The target was a 4Fe-4S single cluster protein from the Terrabacteria group, possibly just one domain of it: MSAGGTALHVDWTRCRGRGLCTELFAERLARDEWGYPIARDGSGTRDVPVLPGERDAAADAVAMCPLQALRLVER

The starting binder was an antibody Fv: VH: QVQLVQSGPEVKKPGTSMKISCKASGFSPTVNVVQWVRQARGQRLEWIGWILRSDGKTNYAQKFQERVTITRDMSTSTAYMELSSLRSEDTAVYYCAAKTSAGPDPDYWGQGTLVTVSS VL: DIQMTQSPSSLSASVGDRVTITCRASQSIDEYLNWYQQKPGRAPKLLIYAADSLASGVPSRFSGSGSGTDFTLTISSLQPEDFATYYCQQLYTYPYTFGQGTKLEIK

Predicted complex (target, then binder):
């Protein structure tokens, strides 16, 4: 469990499975069968850790989500 | 606040290319994705494509795939769009638009660049 | 490509009127729809994202509704600065197509 750093948070009340974030942050995200993002490391739907070198990709996904369902959070 | 300033109007002959710049300036936050849209006189807006901040990956509308190149220069915070093999129907105002990760809105738009293609 | 059809193409209205503009998609786009306002000689301005969510700084007299194929932009009490052309855009799949626009003119 990471105690600090950046994570990508998905607001599941807003997300509708467009899956654009899995195109833009493919290193960490894959699409499930309905198009929703899931973490590639198998951690489920919790906040997805973002490594320092991955921050720009995560930020692109946040910026472009059509429903604004993503945020970067700092711990 | 982010401001997008585009290069000035151009007049081009058919068969040539044009290249427009879109420079982002201002304070935080950082521009992430730059998109390009065009609008011919009296016509609807038309999405062309975008370029990502992270790795410069692009996505283009199929209609433009063979003729458009979107690039960026991170050191000058400038994105570019080049359209080749120009035709008269490419006459339009070309806009760049950007989003940041700092919040869901507002959209940031450049002032537009008129490109006229005529013999 | 998903075709976006707006109606009406133009309308005239008076300050204080309630105005409704519609947008229809050629296939379901869920809630992946934006509305933009554009004044002559200016870039578009985002009004509504996600079909019904008001963009920052946009007056509350603007509202959006709909999902699937049928969407509505409503201005509850028209103001002088609202005379412009309005566009919908789908963000469901590439290319992100726009409607043909609705020109709102002063009566």
């Amino acid at each position: 469990m990471s105690a600090g750093g950046t994570a990508l948070h998905v607001d599941w009340t807003r997300c509708r499975g467009r899956g654009l974030c899995t195109e833009l942050f493919a290193e960490r995200l894959a699409r499930d069968e309905w198009g929703y993002p899931i973490a590639r490391d198998g951690s489920g739907t919790r906040d997805v850790p973002v490594l320092p070198g991955e921050r720009d990709a995560a930020a692109d996904a946040v910026a472009m989500c059509p429903l604004q369902a993503l945020r970067l959070v700092e711990r | 606040q982010v401001q997008l300033v585009q290069s000035g109007p151009e007049v081009k002959k058919p068969g040539t290319s044009m290249k427009i710049s879109c420079k982002a300036s201002g304070f935080s936050p950082t521009v992430n994705v730059v998109q390009w849209v065009r609008q011919a006189r009296g016509q609807r807006l038309e999405w062309i494509g975008w370029i990502l901040r992270s790795d410069g990956k692009t996505n283009y509308a199929q209609k433009f795939q063979e003729r458009v190149t979107i690039t960026r220069d991170m050191s000058t915070s400038t994105a570019y769009m080049e359209l080749s093999s120009l035709r008269s129907e490419d006459t339009a105002v070309y806009y760049c638009a950007a989003k940041t990760s700092a919040g869901p809105d507002p959209d940031y738009w450049g002032q537009g660049t008129l490109v006229t293609v005529s013999s | 490509d998903i075709q976006m059809t707006q109606s009406p193409s133009s309308l005239s209205a008076s300050v204080g009127d309630r105005v409704t503009i519609t947008c229809r998609a050629s296939q379901s786009i869920d809630e992946y729809l934006n509305w933009y306002q554009q004044k002559p000689g200016r870039a578009p301005k985002l009004l509504i994202y996600a079909a019904d969510s008001l963009a920052s700084g946009v007056p509350s007299r603007f509202s959006g509704s709909g999902s699937g194929t049928d969407f509505t932009l409503t201005i509850s009490s028209l103001q002088p600065e609202d005379f412009a052309t309005y566009y919908c855009q789908q963000l469901y799949t590439y290319p992100y197509t726009f409607g043909q626009g609705t020109k709102l003119e002063i009566k």

Residues are numbered sequentially along each chain, not by an antibody numbering scheme. Binder residues carry VH or VL, and residues with no chain label belong to the target. Nothing here was measured: the structures were predicted, and each change in binding reflects how a model rated the variant's interface.

The site combined a helical surface, including L20, L24 and much of the stretch from D56 to M64, with loops carrying R14, R16, R18, P66, L67 and Q68. At the start, VH covered the helical side, where VH R53 formed a salt bridge with D56, and VH N32 and VH S54 hydrogen-bonded to D60. VL faced the loops, with VL Y32, VL L91, VL Y92 and VL Y96 gathered around R18. Each trial was compared with the best design up to that point, the parent sequence.

The first trial combined VH T100P, VL Y32K and VL Y96F, and it was predicted to weaken binding greatly. The model could not place this variant with confidence. In the parent sequence, VH T100 only grazed A63, but VL Y32 lay against R16, R18, P66 and L67 and hydrogen-bonded to the R18 backbone, while VL Y96 also bonded to R18. A lysine among arginines and the loss of a hydroxyl were both plausible liabilities, though neither was tested alone.

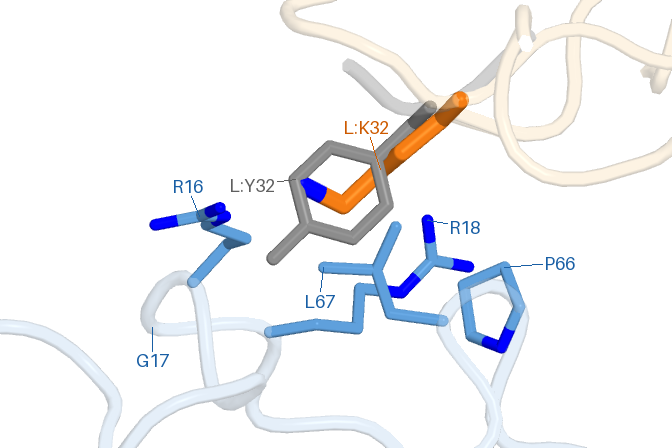
VL Y32K is shown with target R16, R18, P66 and L67, with the old side chain in gray, the new one in orange and the target's residues in blue. Throughout, dashed lines are the polar contacts of just the one model drawn; the text follows the consensus of the predictions, so the two can differ.

Trial 2 made a single mutation, VL Y92D in CDR-L3, which was computed to be strongly favorable. Aspartate kept the backbone hydrogen bond that tyrosine had made to R18, and VL Y32 stopped resting against R16. Those contacts hardly explain the gain. A reasonable inference is that a negative charge suited this arginine-rich loop, even without a salt bridge. This variant became the parent sequence.

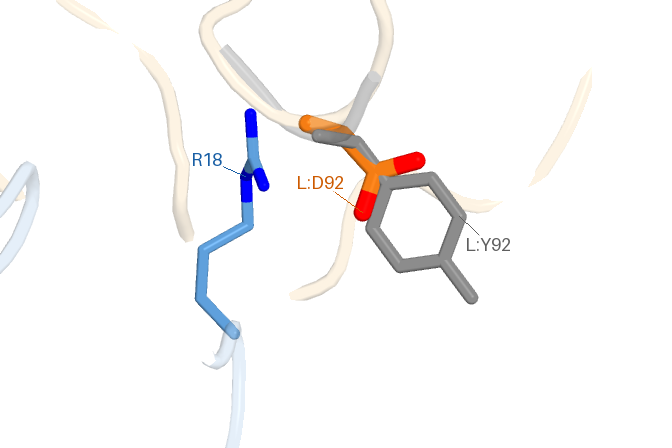
VL Y92D is shown beside target R18.

In trial 3, VH N32S, VH L52I and VH S101I together ranked far lower. VH S32 still bonded to D60 but no longer reached A59, VH I52 kept L24 but lost D60, and VH I101 kept A59 but lost V62. Neighboring VH contacts with D60 and A57 also disappeared. The fit along the helix seems to have loosened, and new VL contacts with R16 did not make up for it.

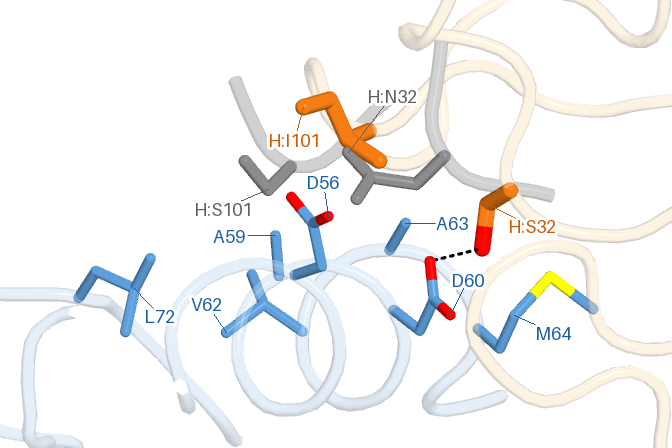
VH N32S and VH S101I are shown with target A59, D60, V62 and A63.

The calculation disfavored trial 4, which brought in VL S53A, VL Y94S and VL Y96L. The original side chains had hydrogen-bonded to R14, E23 and R18, respectively, and none of the replacements held a steady contact with the target. Losing those bonds probably mattered, but the cost could not be divided among them.

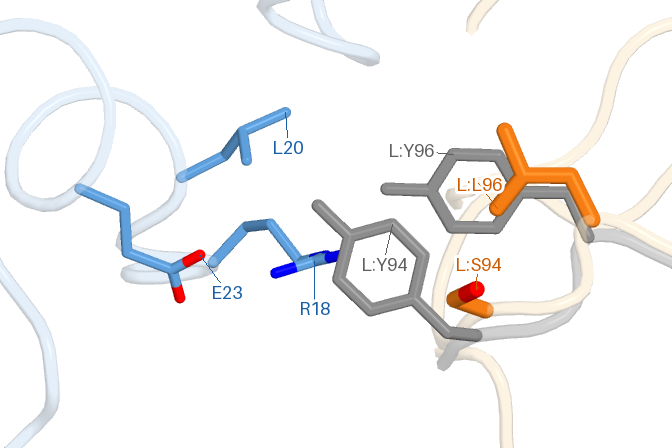
VL Y94S and VL Y96L are shown with target R18, L20 and E23.

VH G103K, in trial 5, was predicted to be harmless, ranking about level with the parent sequence. Glycine had just brushed Q68, and lysine made only glancing contact with V62, Q68, L70 and R71. This part of CDR-H3 apparently had room for a long side chain but offered lysine no firm partner. The mutation was not kept.

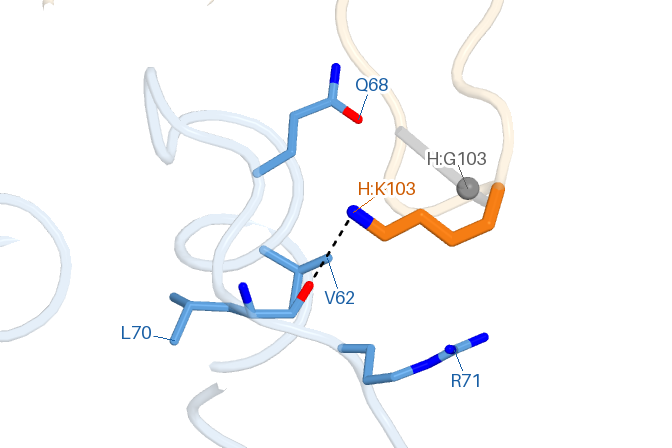
VH G103K is shown with target V62, Q68, L70 and R71.

Trial 6 tried VL D92M, and it ranked lower. Methionine preserved the backbone hydrogen bond to R18, although nearby VL Y32 lost a bond that it made to the R16 backbone in the parent sequence. Tyrosine, aspartate and methionine had now all made the same backbone contact, so aspartate's advantage more likely came from its charge or its effect on neighbors.

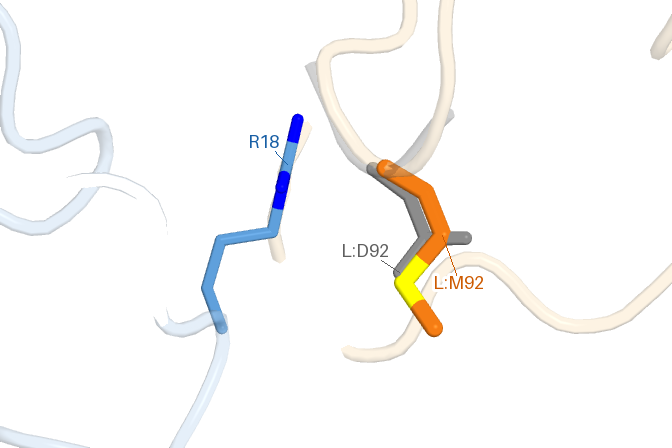
VL D92M is shown beside target R18.

For VH S54G in trial 7, the calculation was essentially neutral. Serine had touched D56 and A57 and bonded to D60 through both side chain and backbone, whereas glycine kept only the backbone bond. That suggests the serine side chain was dispensable, despite its contacts. The parent sequence stayed as it was.

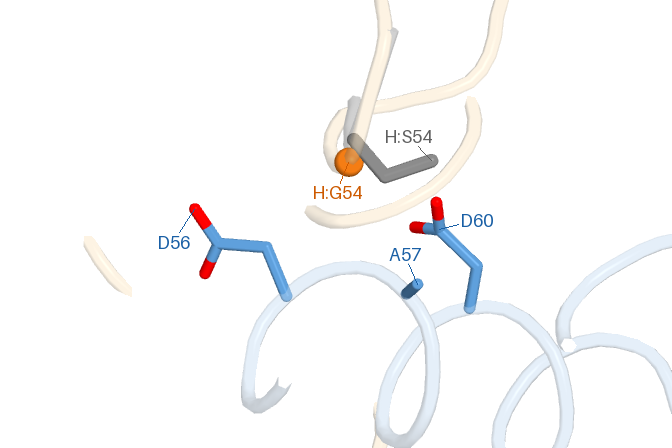
VH S54G is shown with target D56, A57 and D60.

Trial 8, VH L52E, was computed to be strongly unfavorable. Leucine had nestled against L24 and D60, and with glutamate there the model found no reliable arrangement of the complex. The mutation probably traded a hydrophobic contact for a negative charge close to another carboxylate. Because it came alone, the loss could be assigned to this position.

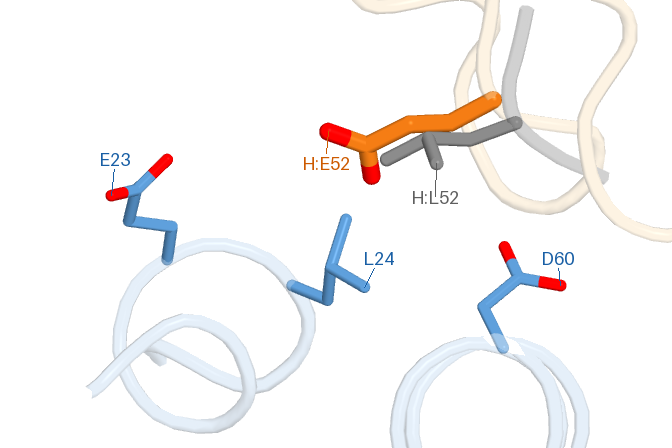
VH L52E is shown with target E23, L24 and D60.

Trial 9 joined VH T100S, VL Y32L and VL Y94L, and was predicted to weaken binding. VH S100 skimmed A63 just as threonine had. VL L32 still lay against R18, P66 and L67 but could not make tyrosine's hydrogen bonds to the R16 and R18 backbone. VL L94 gave up the bond to E23 and found no lasting replacement. Elsewhere, VL Y49 gained a bond to R14 and VH L52 lost touch with D60. Hydrophobic bulk alone may have been a poor substitute for the tyrosines.

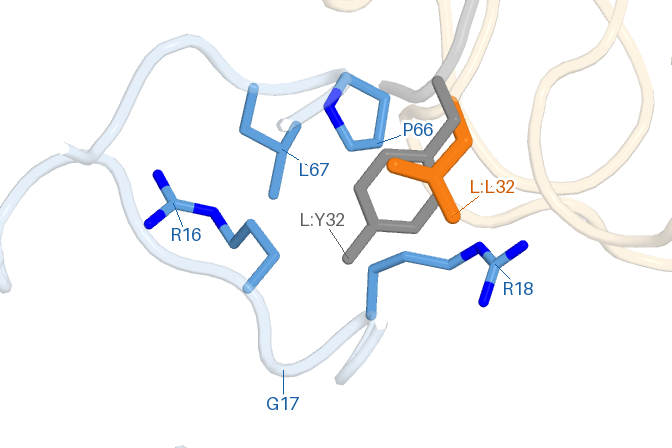
VL Y32L is shown with target R16, R18, P66 and L67.

Next came VH A102S, VH P104K and VL D92Y, and this tenth trial was disfavored by the calculation. VH position 102 made no steady contact before or after, and VH K104 lost proline's contact with Q68. The restored VL Y92 kept its backbone bond to R18, while VL Y32 again lost its bond to R16. Undoing trial 2 was a likely cause, which left the effects of the VH mutations unresolved.

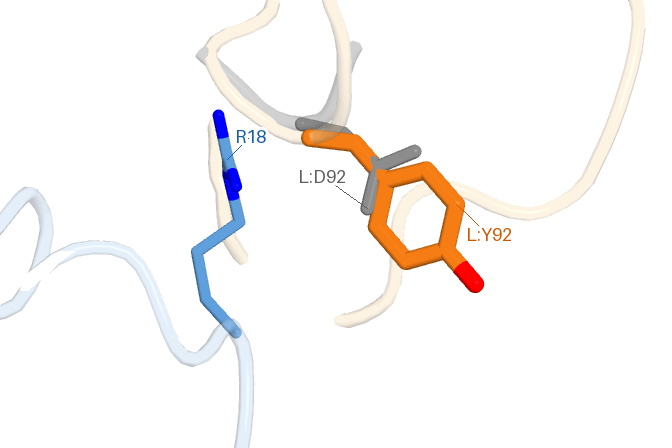
VL D92Y is shown beside target R18.

With VH N32W, VH R53K and VL Y96M, trial 11 ranked far lower. Tryptophan only grazed D60, where asparagine had hydrogen-bonded. Lysine kept arginine's charge but neither its salt bridge to D56 nor its backbone bond to D60, and methionine lost the bond to R18. VH S101 also came away from A59 and V62. Despite some new contacts nearby, polar anchors had gone on both sides of the site, which plausibly explains the drop.

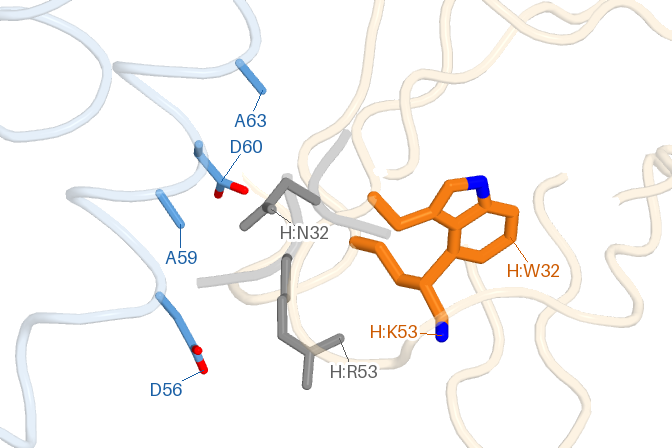
VH N32W and VH R53K are shown with target D56, A59, D60 and A63.

Trial 12 introduced VH S54Y, VH K99Q and VH T100W, a combination predicted to be very harmful. No trustworthy complex emerged, so the new contacts could not be read. Previously, VH S54 had sat against D56, A57 and D60, VH K99 against A63 and M64, and VH T100 lightly against A63. Large rings in place of small side chains may have crowded the helix.

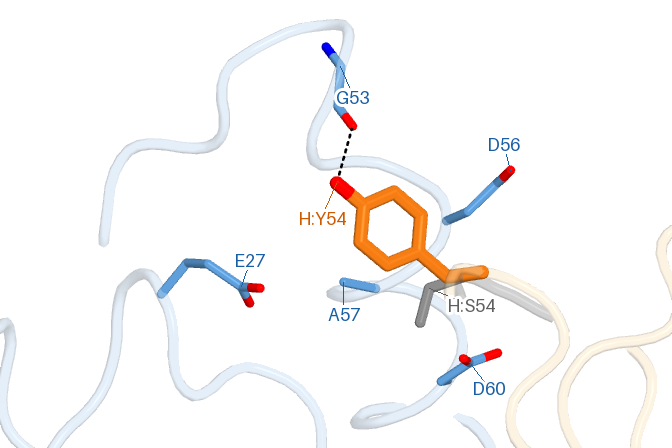
VH S54Y is shown with target E27, D56, A57 and D60.

In trial 13, VH K99S, VL E31I and VL Y94F were together predicted to strengthen binding. VH S99 kept A63 but let go of M64. VL I31 settled against R16 and L67, which glutamate had only brushed, and VL F94 exchanged the hydrogen bond to E23 for contact with L20. VL D30 gained a salt bridge to R16, while VL Y32 lost its bond to that residue's backbone. Better hydrophobic contact and the new charge pair may have outweighed the losses. All three mutations entered the parent sequence, with the credit shared.

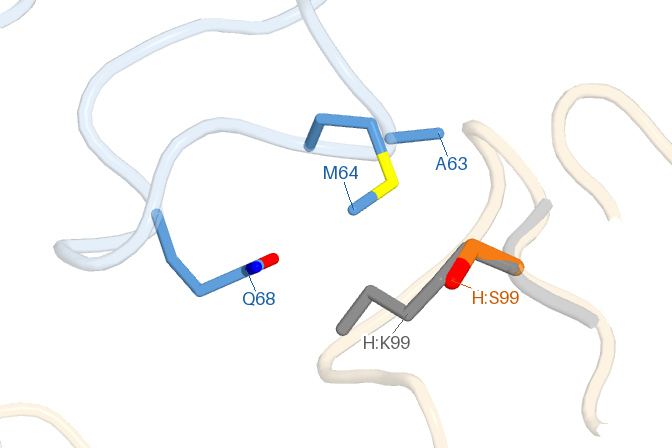
VH K99S is shown with target A63, M64 and Q68.

Trial 14 added VH P104K, VH P106G and VL A55V, and the calculation favored it. Proline at VH 104 had by now only a faint contact with Q68, whereas lysine lay against it and formed a backbone hydrogen bond. The other two positions had no steady target contact before or after. Since the same lysine had made no such contact in trial 10, it may have depended on its surroundings, perhaps a more flexible CDR-H3 with both prolines gone. This became the parent sequence.

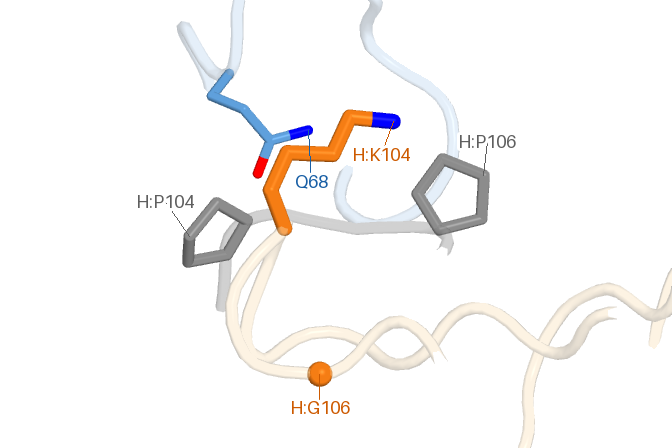
VH P104K and VH P106G are shown with target Q68.

Trial 15 combined VL I31P, VL D92Y and VL Y96R, and was computed to be strongly unfavorable. Proline still touched R16 and L67, and VL Y92 kept its backbone bond while also leaning on R18. Arginine, however, lost the bond that VL Y96 had made to R18. The VL D30 salt bridge, the VL Y32 bond to R18 and the VH W50 contact with L20 went too. Removing an acid and adding a base probably suited this positive patch poorly.

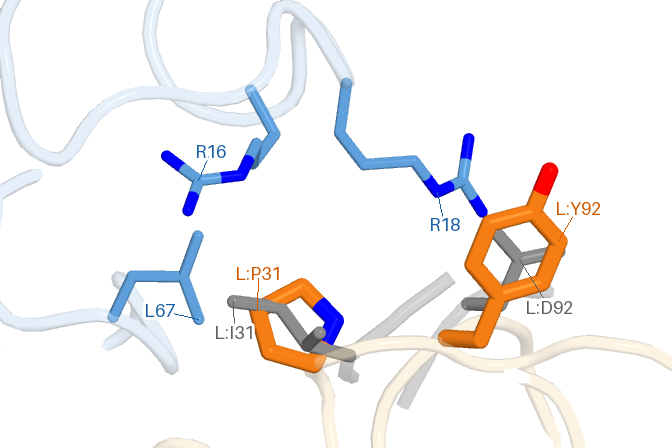
VL I31P and VL D92Y are shown with target R16, R18 and L67.

The best design overall was therefore the one from trial 14, which ranked far higher than the start and had a confidently predicted interface. It carried VH K99S, VH P104K and VH P106G, along with VL E31I, VL A55V, VL Y92D and VL Y94F.

Its sequence was: VH: QVQLVQSGPEVKKPGTSMKISCKASGFSPTVNVVQWVRQARGQRLEWIGWILRSDGKTNYAQKFQERVTITRDMSTSTAYMELSSLRSEDTAVYYCAASTSAGKDGDYWGQGTLVTVSS VL: DIQMTQSPSSLSASVGDRVTITCRASQSIDIYLNWYQQKPGRAPKLLIYAADSLVSGVPSRFSGSGSGTDFTLTISSLQPEDFATYYCQQLDTFPYTFGQGTKLEIK

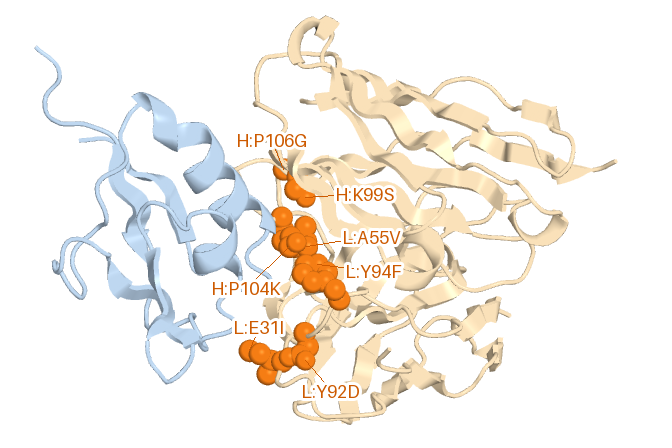
The whole final complex is shown with the target in pale blue, the binder in pale orange and the side chains that differ from the start as orange spheres.

So what did this target want? On the loop side, the predictions favored acids near R16 and R18, most clearly aspartate at VL 92, with VL D30 pairing with R16. They also favored keeping the tyrosines at VL 32 and VL 96 that bonded to R18, although those were only ever replaced alongside other mutations. On the helical side, they favored leucine at VH 52 against L24 and, again from combined trials, VH N32 and VH R53 bonding to D60 and D56, with a small residue at VH 54. Hydrophobic VL I31 and VL F94 against L67 and L20, and a backbone bond from VH 104 to Q68, accompanied the later gains. The calculations argued against an acid at VH 52 and, less directly, against bulky rings crowding the helix or positive charges facing R18.